# A minibinder against a gene transfer agent family protein

The starting design was a helical minibinder of 66 residues, lying with its third and fourth helices against a gene transfer agent family protein from Erythrobacteraceae. All the structures and binding outcomes described here were computed; none was measured.

Target sequence: MTRSANAMRGEAEFGIDGQTCLLRPSFENLVAAEEEIGSLFALVERASEGAITVSEITALLWHCIEPGPRPSREDVGKAVLECGLVEAIKPVRTILAQVLQGQT

Starting design: SMEEVLSLTPEEGVEKIKSFGPNGLAEARKVAKKYKKLAKESGNSEDKREYRKAYIRFLLLLIMLN

Backbone model:
């Protein structure tokens, strides 16, 4: 069954090895991300200042990849660097906007 | 004024900030810090809530701009 990202739910897409992965900021995925990289609200504050790191971008994307199994952390990081931070931050923005607004 | 963006949709707010020219982003950051401080300093719970809402709105606008 094919699914498209729904930006109103904070979903986004990210390409890895020529394939499009769905990013879903579910409660479970966000809790796991927060356990690794710290408070997501603090991450929003850093992102608002333009201070988000490659490591943080990669970790957030990796945790939000649906469906399992996820690509390796290394493959996600390679994709981030290949497309560049300007492009990789766009799906991160969508996820963080959902964190700020909450899921309805 | 920059505070006008609080009455706009997020998409309209982004465009309004851009319309202020090259200093718009820096001004928006300054206003966000003002609301963060006001929310922290306010002793009135209703005022604190409103200032925090404004702060969060500006954070959203800033991540959409960056």
């Amino acid at each position: 069954m094919t699914r498209s990202a729904n930006a109103m739910r904070g979903e986004a897409e990210f390409g890895i090895d020529g394939q499009t992965c769905l990013l879903r900021p579910s409660f479970e995925n966000l809790v796991a991300a927060e356990e690794e990289i710290g408070s997501l609200f603090a991450l929003v504050e850093r992102a608002s200042e333009g201070a988000i790191t490659v490591s943080e971008i990669t970790a957030l994307l990796w945790h939000c990849i649906e469906p399992g199994p996820r690509p390796s952390r290394e493959d996600v990081g390679k994709a981030v660097l290949e497309c560049g931070l300007v492009e990789a931050i766009k799906p991160v923005r969508t996820i963080l906007a959902q964190v700020l607004q909450g899921q309805t | 004024s920059m505070e006008e963006v609080l009455s706009l949709t997020p998409e309209e707010g982004v465009e309004k900030i851009k319309s202020f020219g090259p200093n718009g982003l820096a001004e928006a950051r300054k206003v966000a810090k003002k609301y963060k401080k006001l929310a922290k300093e306010s002793g009135n719970s209703e005022d604190k809530r409103e200032y925090r809402k404004a702060y969060i709105r500006f954070l959203l606008l800033l991540i959409m701009l960056n």

The binder's fourth helix supplied the hydrophobic contacts. Its Tyr55 and Leu59 covered the target's Phe41, with Leu59 also meeting target Val44, while its Leu60 and Ile63 reached the target helix bearing Leu96, Ala97 and Leu100. From the third helix, binder Arg29 and Lys36 formed salt bridges with target Glu49 and Glu45, respectively. Arg29 and the binder's terminal Asn66 both hydrogen-bonded to the backbone of target Ser48.

Each step applied one or more substitutions to the best design so far. Substitutions always refer to the binder.

## The C-terminus and the fourth helix

The first step, Asn66Gln, improved predicted binding. Asparagine had hydrogen-bonded to the backbone of target Ser48 and, through its own backbone, to target Arg93. Glutamine kept these bonds and also reached the backbone of target Ala47. Its extra methylene probably let the same amide group sit more favorably against the target's main chain. Gln66 was carried forward.

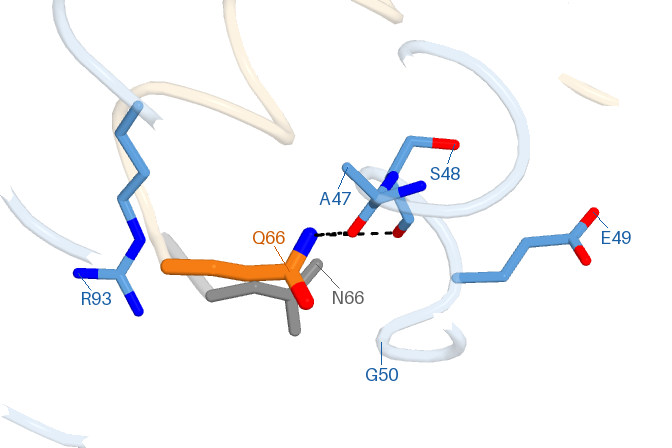
Asn66Gln, with the old side chain in gray, the new one in orange, and target residues including Ala47, Ser48 and Arg93 in blue. Throughout, dashed lines are the polar contacts of just the one model drawn; the description keeps to bonds found in a majority of the models.

Tyr55His with Gln66His greatly reduced predicted binding. The tyrosine had rested against target Phe41 and hydrogen-bonded to target Glu45, while the glutamine had engaged the target backbone. Histidine may have lacked the reach or geometry for either role, but the variant could not be placed reliably on the target, and it was dropped.

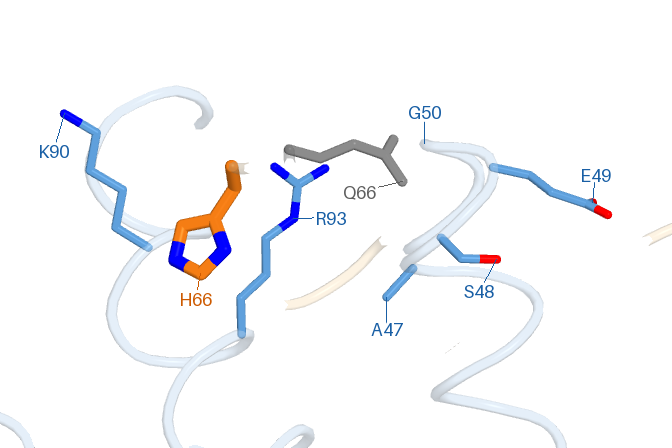
Gln66His beside target Ala47, Ser48, Lys90 and Arg93.

Arg29Ser and Leu59Phe gave what was expected to be a much weaker binder. Serine is too short to reproduce arginine's reach to target Ser48 and Glu49, and phenylalanine could have crowded the space leucine occupied beside target Phe41 and Val44. With no dependable model of the complex, both explanations remained conjecture. Neither substitution was kept.

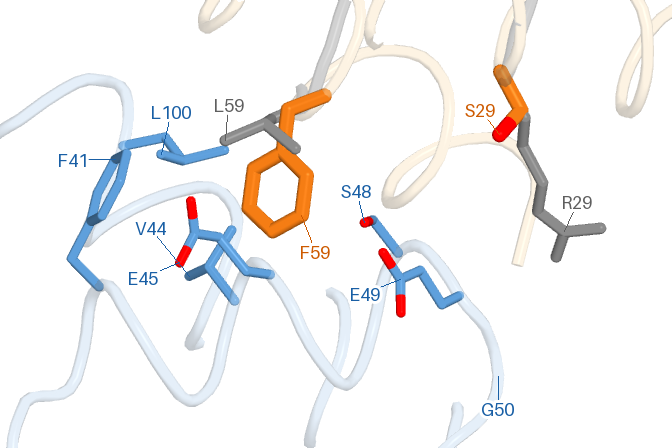
Leu59Phe and Arg29Ser, laid onto the earlier design's pose, with target Phe41, Val44, Ser48 and Glu49.

With Leu59Asn and Met64Asp, predicted binding improved. Asn59 gave up leucine's contact with target Phe41 but stayed against target Val44 and added a hydrogen bond to target Ser48. Where Met64 had made no lasting contact, Asp64 formed a salt bridge with target Arg93. Each new polar group thus had a partner, which plausibly repaid the cost of removing it from water. Their contributions could not be separated, and both were retained.

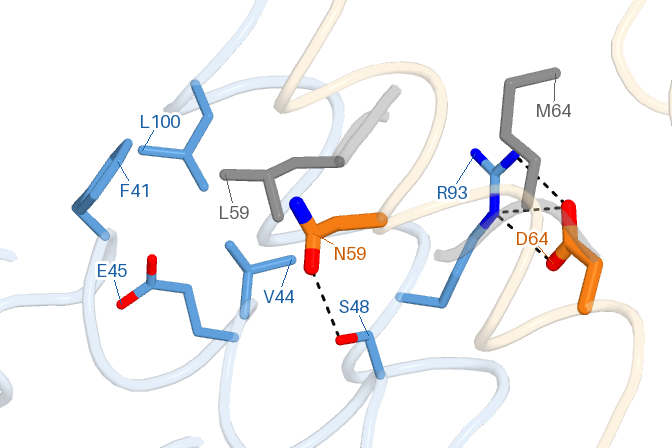
Leu59Asn and Met64Asp with target Phe41, Val44, Ser48 and Arg93.

## The target surface between Phe41 and Leu100

Arg57Phe, made alone, sharply reduced predicted binding. The arginine had only grazed target Gln101, whereas the ring settled against target Leu100. Elsewhere, however, binder Leu60 lost target Gln101 and binder Leu62 lost target Ser48. The new contact may have come at the price of a shift in how the helix sat. The best design so far kept its arginine.

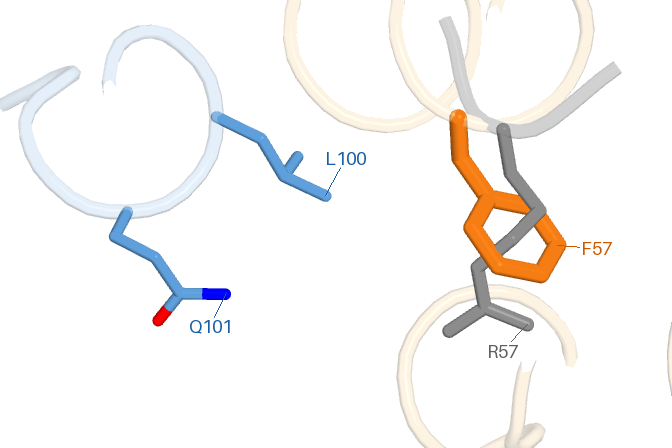
Arg57Phe next to target Leu100 and Gln101.

The next step combined Ala39Val, Arg52Val and Ile56Phe, and was expected to yield a stronger binder. Ile56 had touched target Phe41, Leu100 and Gln101; Phe56 lay among target Leu40, Phe41, Val44 and Val99, a wholly nonpolar setting suited to an aromatic ring. Val39 met target Phe41 and Val52 brushed it, where neither predecessor had held a steady contact. Binder Lys36 also closed onto that ring, and binder Arg29 gained a further hydrogen bond to target Ser48, although binder Tyr55 lost its bond to target Glu45. Fuller burial of the hydrophobic patch was a likely reason for the shared gain, and all three substitutions were kept.

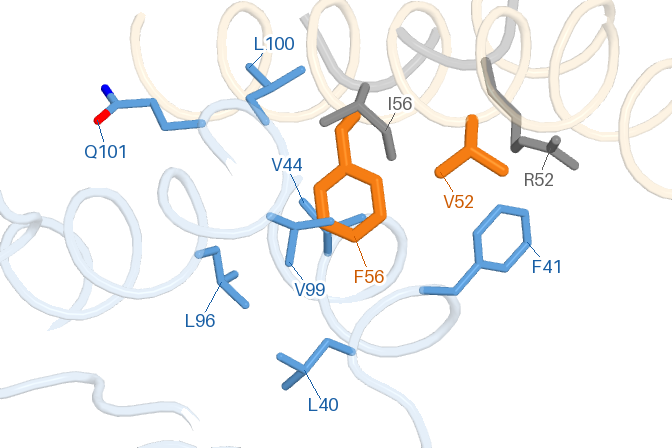
Ile56Phe and Arg52Val with target Leu40, Phe41, Val44, Val99 and Leu100.

## The polar edge and its hydrophobic neighbors

Predicted binding fell steeply with Arg29Lys and Asp64Gly, and the pair was discarded. Lysine preserved the charge but not the branched guanidinium group of the arginine that had bonded to target Ser48. Glycine removed the carboxylate paired with target Arg93 and tends to destabilize helices. Either change could have been responsible, since the variant had no well-defined placement to inspect.

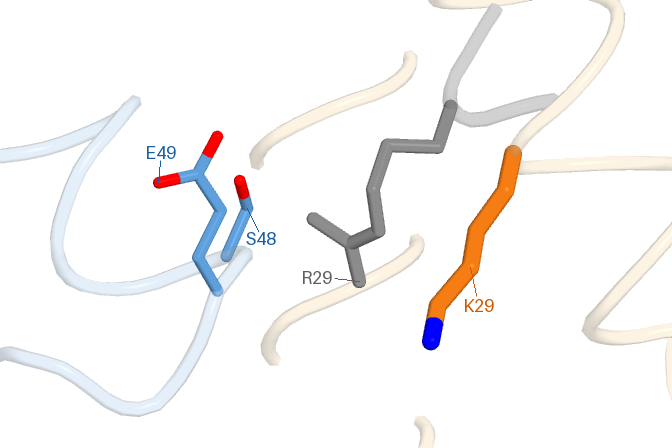
Arg29Lys near target Ser48 and Glu49.

Arg29Glu together with Asn59Val also reduced predicted binding greatly. The bound arrangement was uncertain, but in the earlier pose glutamate would have brought a negative charge near target Glu49, and valine could not have replaced asparagine's hydrogen bond to target Ser48. The best design so far stood.

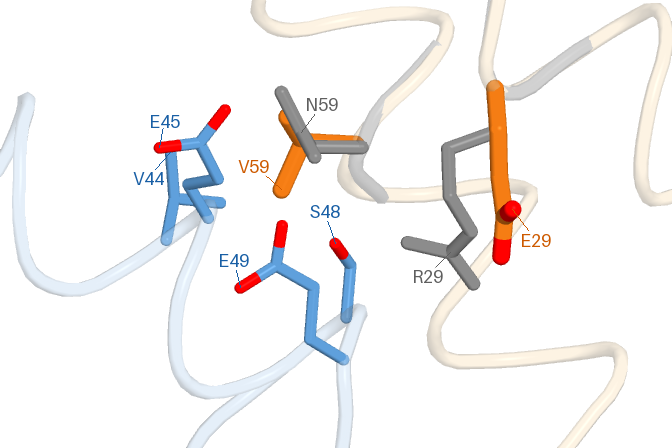
Asn59Val and Arg29Glu, superimposed on the earlier design's pose, with target Val44, Glu45, Ser48 and Glu49.

The variant carrying Lys33Glu and Tyr55Lys was expected to be a far weaker binder. Lys33 had formed salt bridges with target Glu45 and Glu49; glutamate, sharing their charge, found no stable partner. Lys55 did pair with target Glu45, but gave up the tyrosine's contacts with target Phe41 and Val44, and binder Lys36 and Val39 also left Phe41. The new ion pair apparently could not offset these losses, and the variant was set aside.

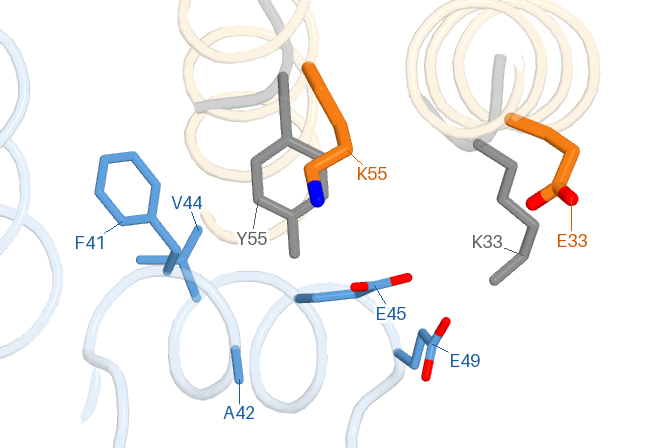
Tyr55Lys and Lys33Glu with target Phe41, Val44, Glu45 and Glu49.

Tyr55Trp, Phe56Val and Gln66Thr together reduced predicted binding. Tryptophan still covered target Phe41 and Val44 but lacked the tyrosine's hydrogen bond to the Phe41 backbone. Valine touched target Phe41 and Leu100 without reaching Leu40, Val44 or Val99. Threonine merely skimmed target Ser48, losing glutamine's bonds to the target backbone. The cost may have been spread over all three sites, and none of the changes was adopted.

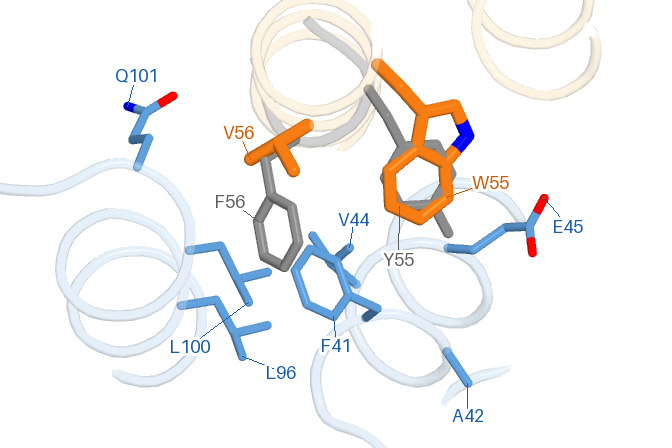
Phe56Val and Tyr55Trp with target Phe41, Val44, Glu45 and Leu100.

Pairing Arg29Tyr with Lys53Met brought a large drop in predicted binding. Arg29 had hydrogen-bonded to target Ser48, and Lys53 had lain along target Leu100. A rigid, uncharged ring seemed a poor stand-in for arginine beside an acidic surface, but no trustworthy pose emerged to distinguish the two effects. Both were left behind.

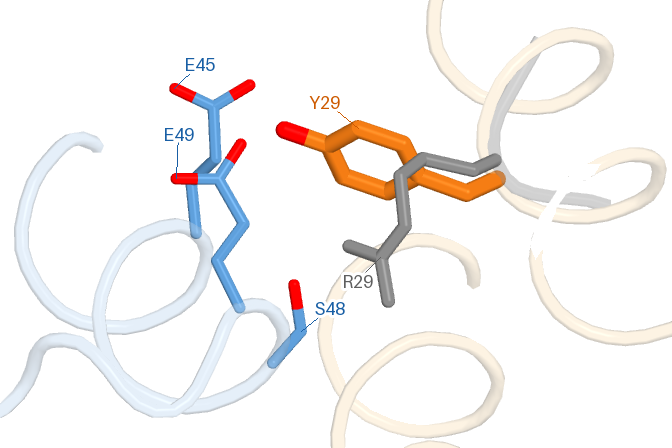
Arg29Tyr, placed on the earlier design's pose, near target Glu45, Ser48 and Glu49.

## The flanks and center of the contact face

Asp47Glu with Arg57Phe improved predicted binding, and both entered the best design so far. Binder position 47 had no steady contact with the target before or after. Phe57 rested against target Leu100, which the arginine had scarcely reached, while binder Phe56 lost touch with target Leu40.

Arg57Phe had been strongly unfavorable earlier, despite meeting the same leucine. The binder had since acquired Val39, Val52 and the adjacent Phe56, which may have seated the helix in a way that accommodated the ring. Glutamate also favors a helix more than aspartate does. The contacts did not decide between these explanations.

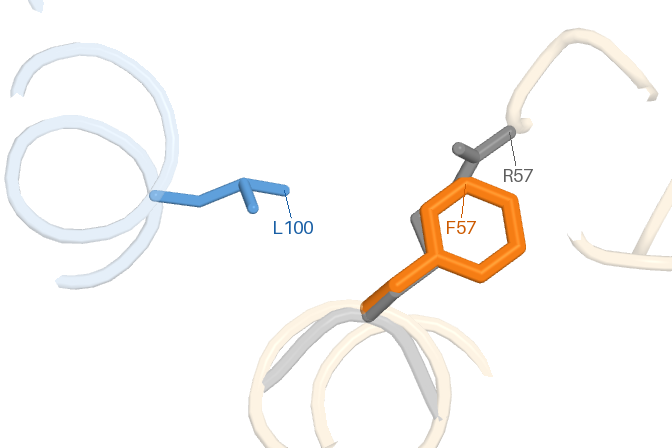
Arg57Phe beside target Leu100.

A much weaker binder was predicted after Arg29Met and Lys36Thr. Methionine could not supply arginine's hydrogen bonds to target Ser48, and threonine had neither the length nor the charge with which lysine had covered target Phe41 and paired with target Glu45. Removing positive charge opposite an acidic edge was a plausible cause, although the new contacts could not be modelled with confidence. The pair was rejected.

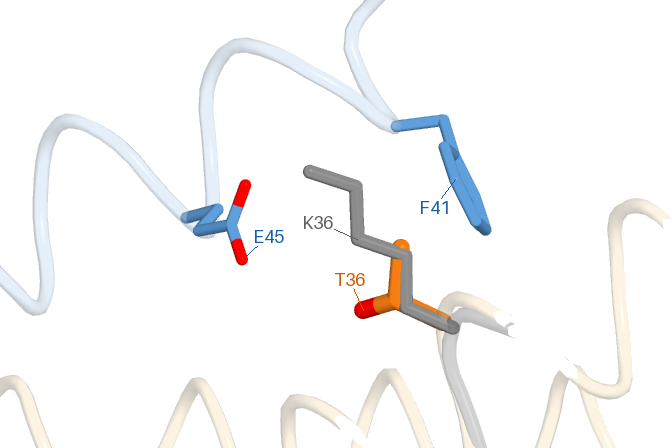
Lys36Thr, overlaid on the earlier design's pose, with target Phe41 and Glu45.

Leu60Val alone reduced predicted binding greatly. Leucine had spanned the site, touching target Val44 on one side and target Arg93, Leu96 and Ala97 on the other. Valine held the latter group but fell short of Val44. A gap in the central packing, perhaps compounded by valine's lower helix propensity, seemed to outweigh a new bond from binder Gln66 to the backbone of target Gly50. Leu60 stayed.

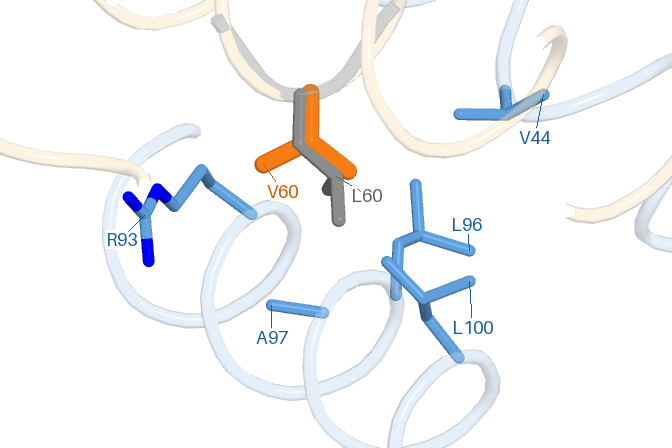
Leu60Val among target Val44, Arg93, Leu96 and Ala97.

Arg49Glu and Asn59Ser were expected to make a weaker binder. Binder Arg49 had made only glancing contact with target Gln103, and its replacement held none. Ser59 remained against target Val44 but lost asparagine's contact with target Glu45 and its hydrogen bond to target Ser48; binder Arg29 also lost a bond to that serine. This suggested that position 59 needed reach as well as polarity, though the charge reversal may have contributed. Neither change was retained.

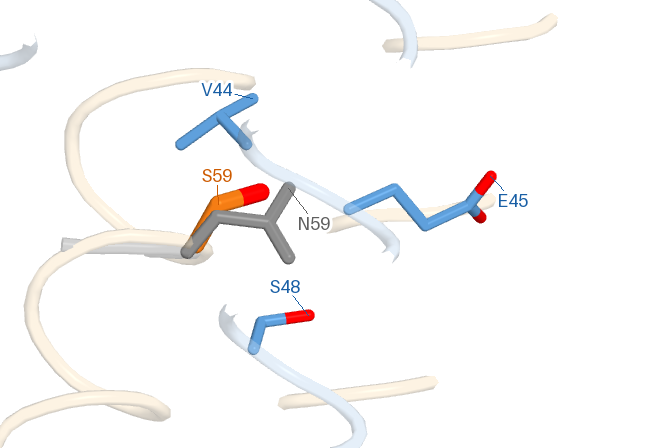
Asn59Ser with target Val44, Glu45 and Ser48.

When Lys36Leu was combined with Asp64Ser, predicted binding was severely reduced. The substitutions removed the charges behind the salt bridges to target Glu45 and Arg93, respectively. Those pairs may have helped orient the binder, which would fit the absence of any convincing bound arrangement for the variant. It was not carried forward.

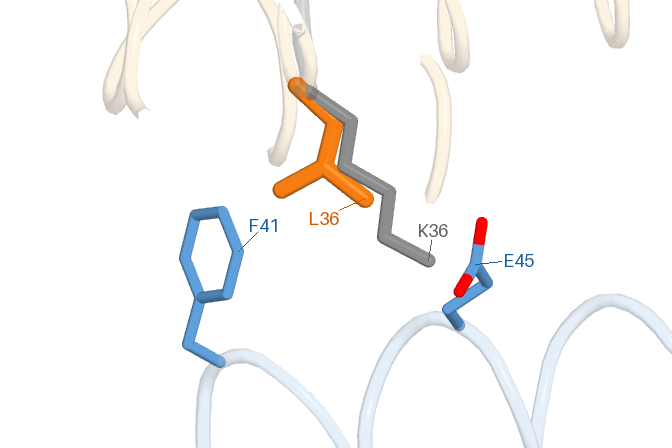
Lys36Leu, laid onto the earlier design's pose, beside target Phe41 and Glu45.

Lys33His, Arg49Tyr and Phe56His lowered predicted binding by a wide margin. His33 lost the salt bridges to target Glu45 and Glu49, and Tyr49 found no lasting contact. His56 still touched target Phe41 and Leu100 but no longer Val44 or Val99, as might be expected of a smaller, more polar ring. A new salt bridge between binder Glu11 and target Arg93 evidently did not compensate, and the set was dropped.

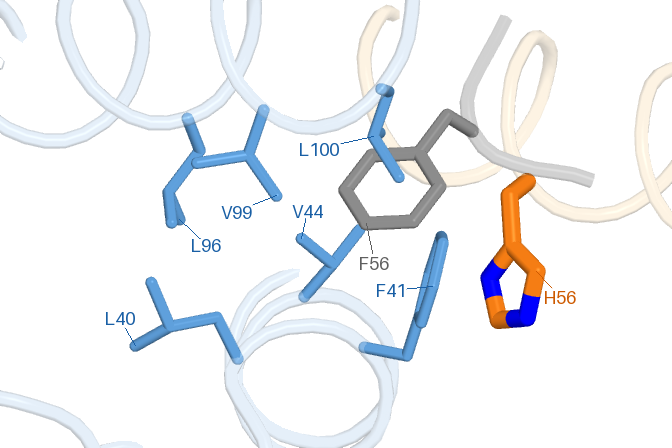
Phe56His with target Phe41, Val44, Val99 and Leu100.

The single substitution Lys53Leu was expected to give a much weaker binder. Lysine had stretched along target Leu100 and Thr104, whereas leucine made only slight contact with Leu100. Farther away, binder Arg29 loosened its hold on target Ser48 and Glu49, and binder Lys36 left target Phe41. A long, flexible chain appeared to suit this rim better than a branched hydrophobic one, and Lys53 was kept.

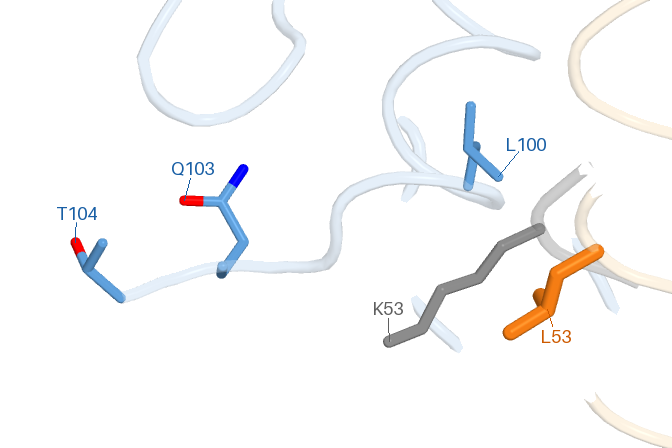
Lys53Leu near target Leu100, Gln103 and Thr104.

## The interface as a whole

The best design overall carried Ala39Val, Asp47Glu, Arg52Val, Ile56Phe, Arg57Phe, Leu59Asn, Met64Asp and Asn66Gln. Its predicted binding was greatly improved over the start, and its interface was modelled with confidence.

Final design: SMEEVLSLTPEEGVEKIKSFGPNGLAEARKVAKKYKKLVKESGNSEEKREYVKAYFFFNLLLIDLQ

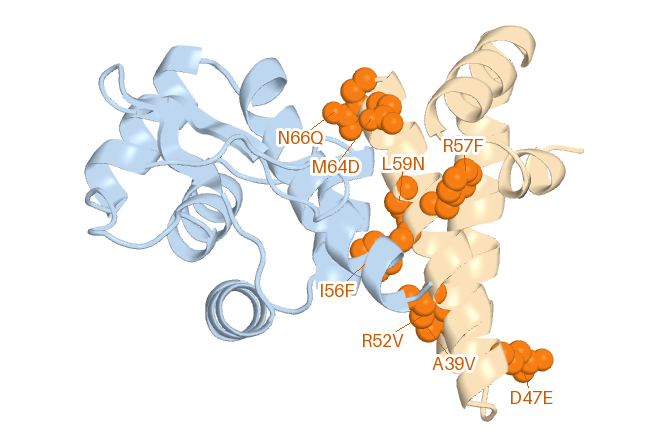
The whole final complex, with the target in pale blue, the binder in pale orange, and side chains that differ from the start as orange spheres.

The predictions favored a binder that covered the target's Phe41, Val44 and the Leu96 to Leu100 stretch with large hydrophobic side chains: tyrosine at binder position 55, phenylalanine at 56 and leucine at 60, supported by valine at 39 and a long lysine at 53. Phenylalanine at 57 was favored only in the company of other changes.

Around that center, the predictions favored matched polar groups. Binder Lys33 and Lys36 faced the acidic edge formed by target Glu45 and Glu49, and binder Asp64 paired with target Arg93. The binder's Arg29, Asn59 and Gln66 converged on target Ser48 with hydrogen bonds.

The changes to avoid, by these predictions, were shortening the side chains at binder positions 53, 56 and 60, removing or reversing the paired charges, and giving up the hydrogen bonds around target Ser48. Single substitutions directly supported Lys53, Leu60 and Gln66. The other preferences rested on combined changes, most consistently for Arg29, whose every replacement accompanied a large loss of predicted binding.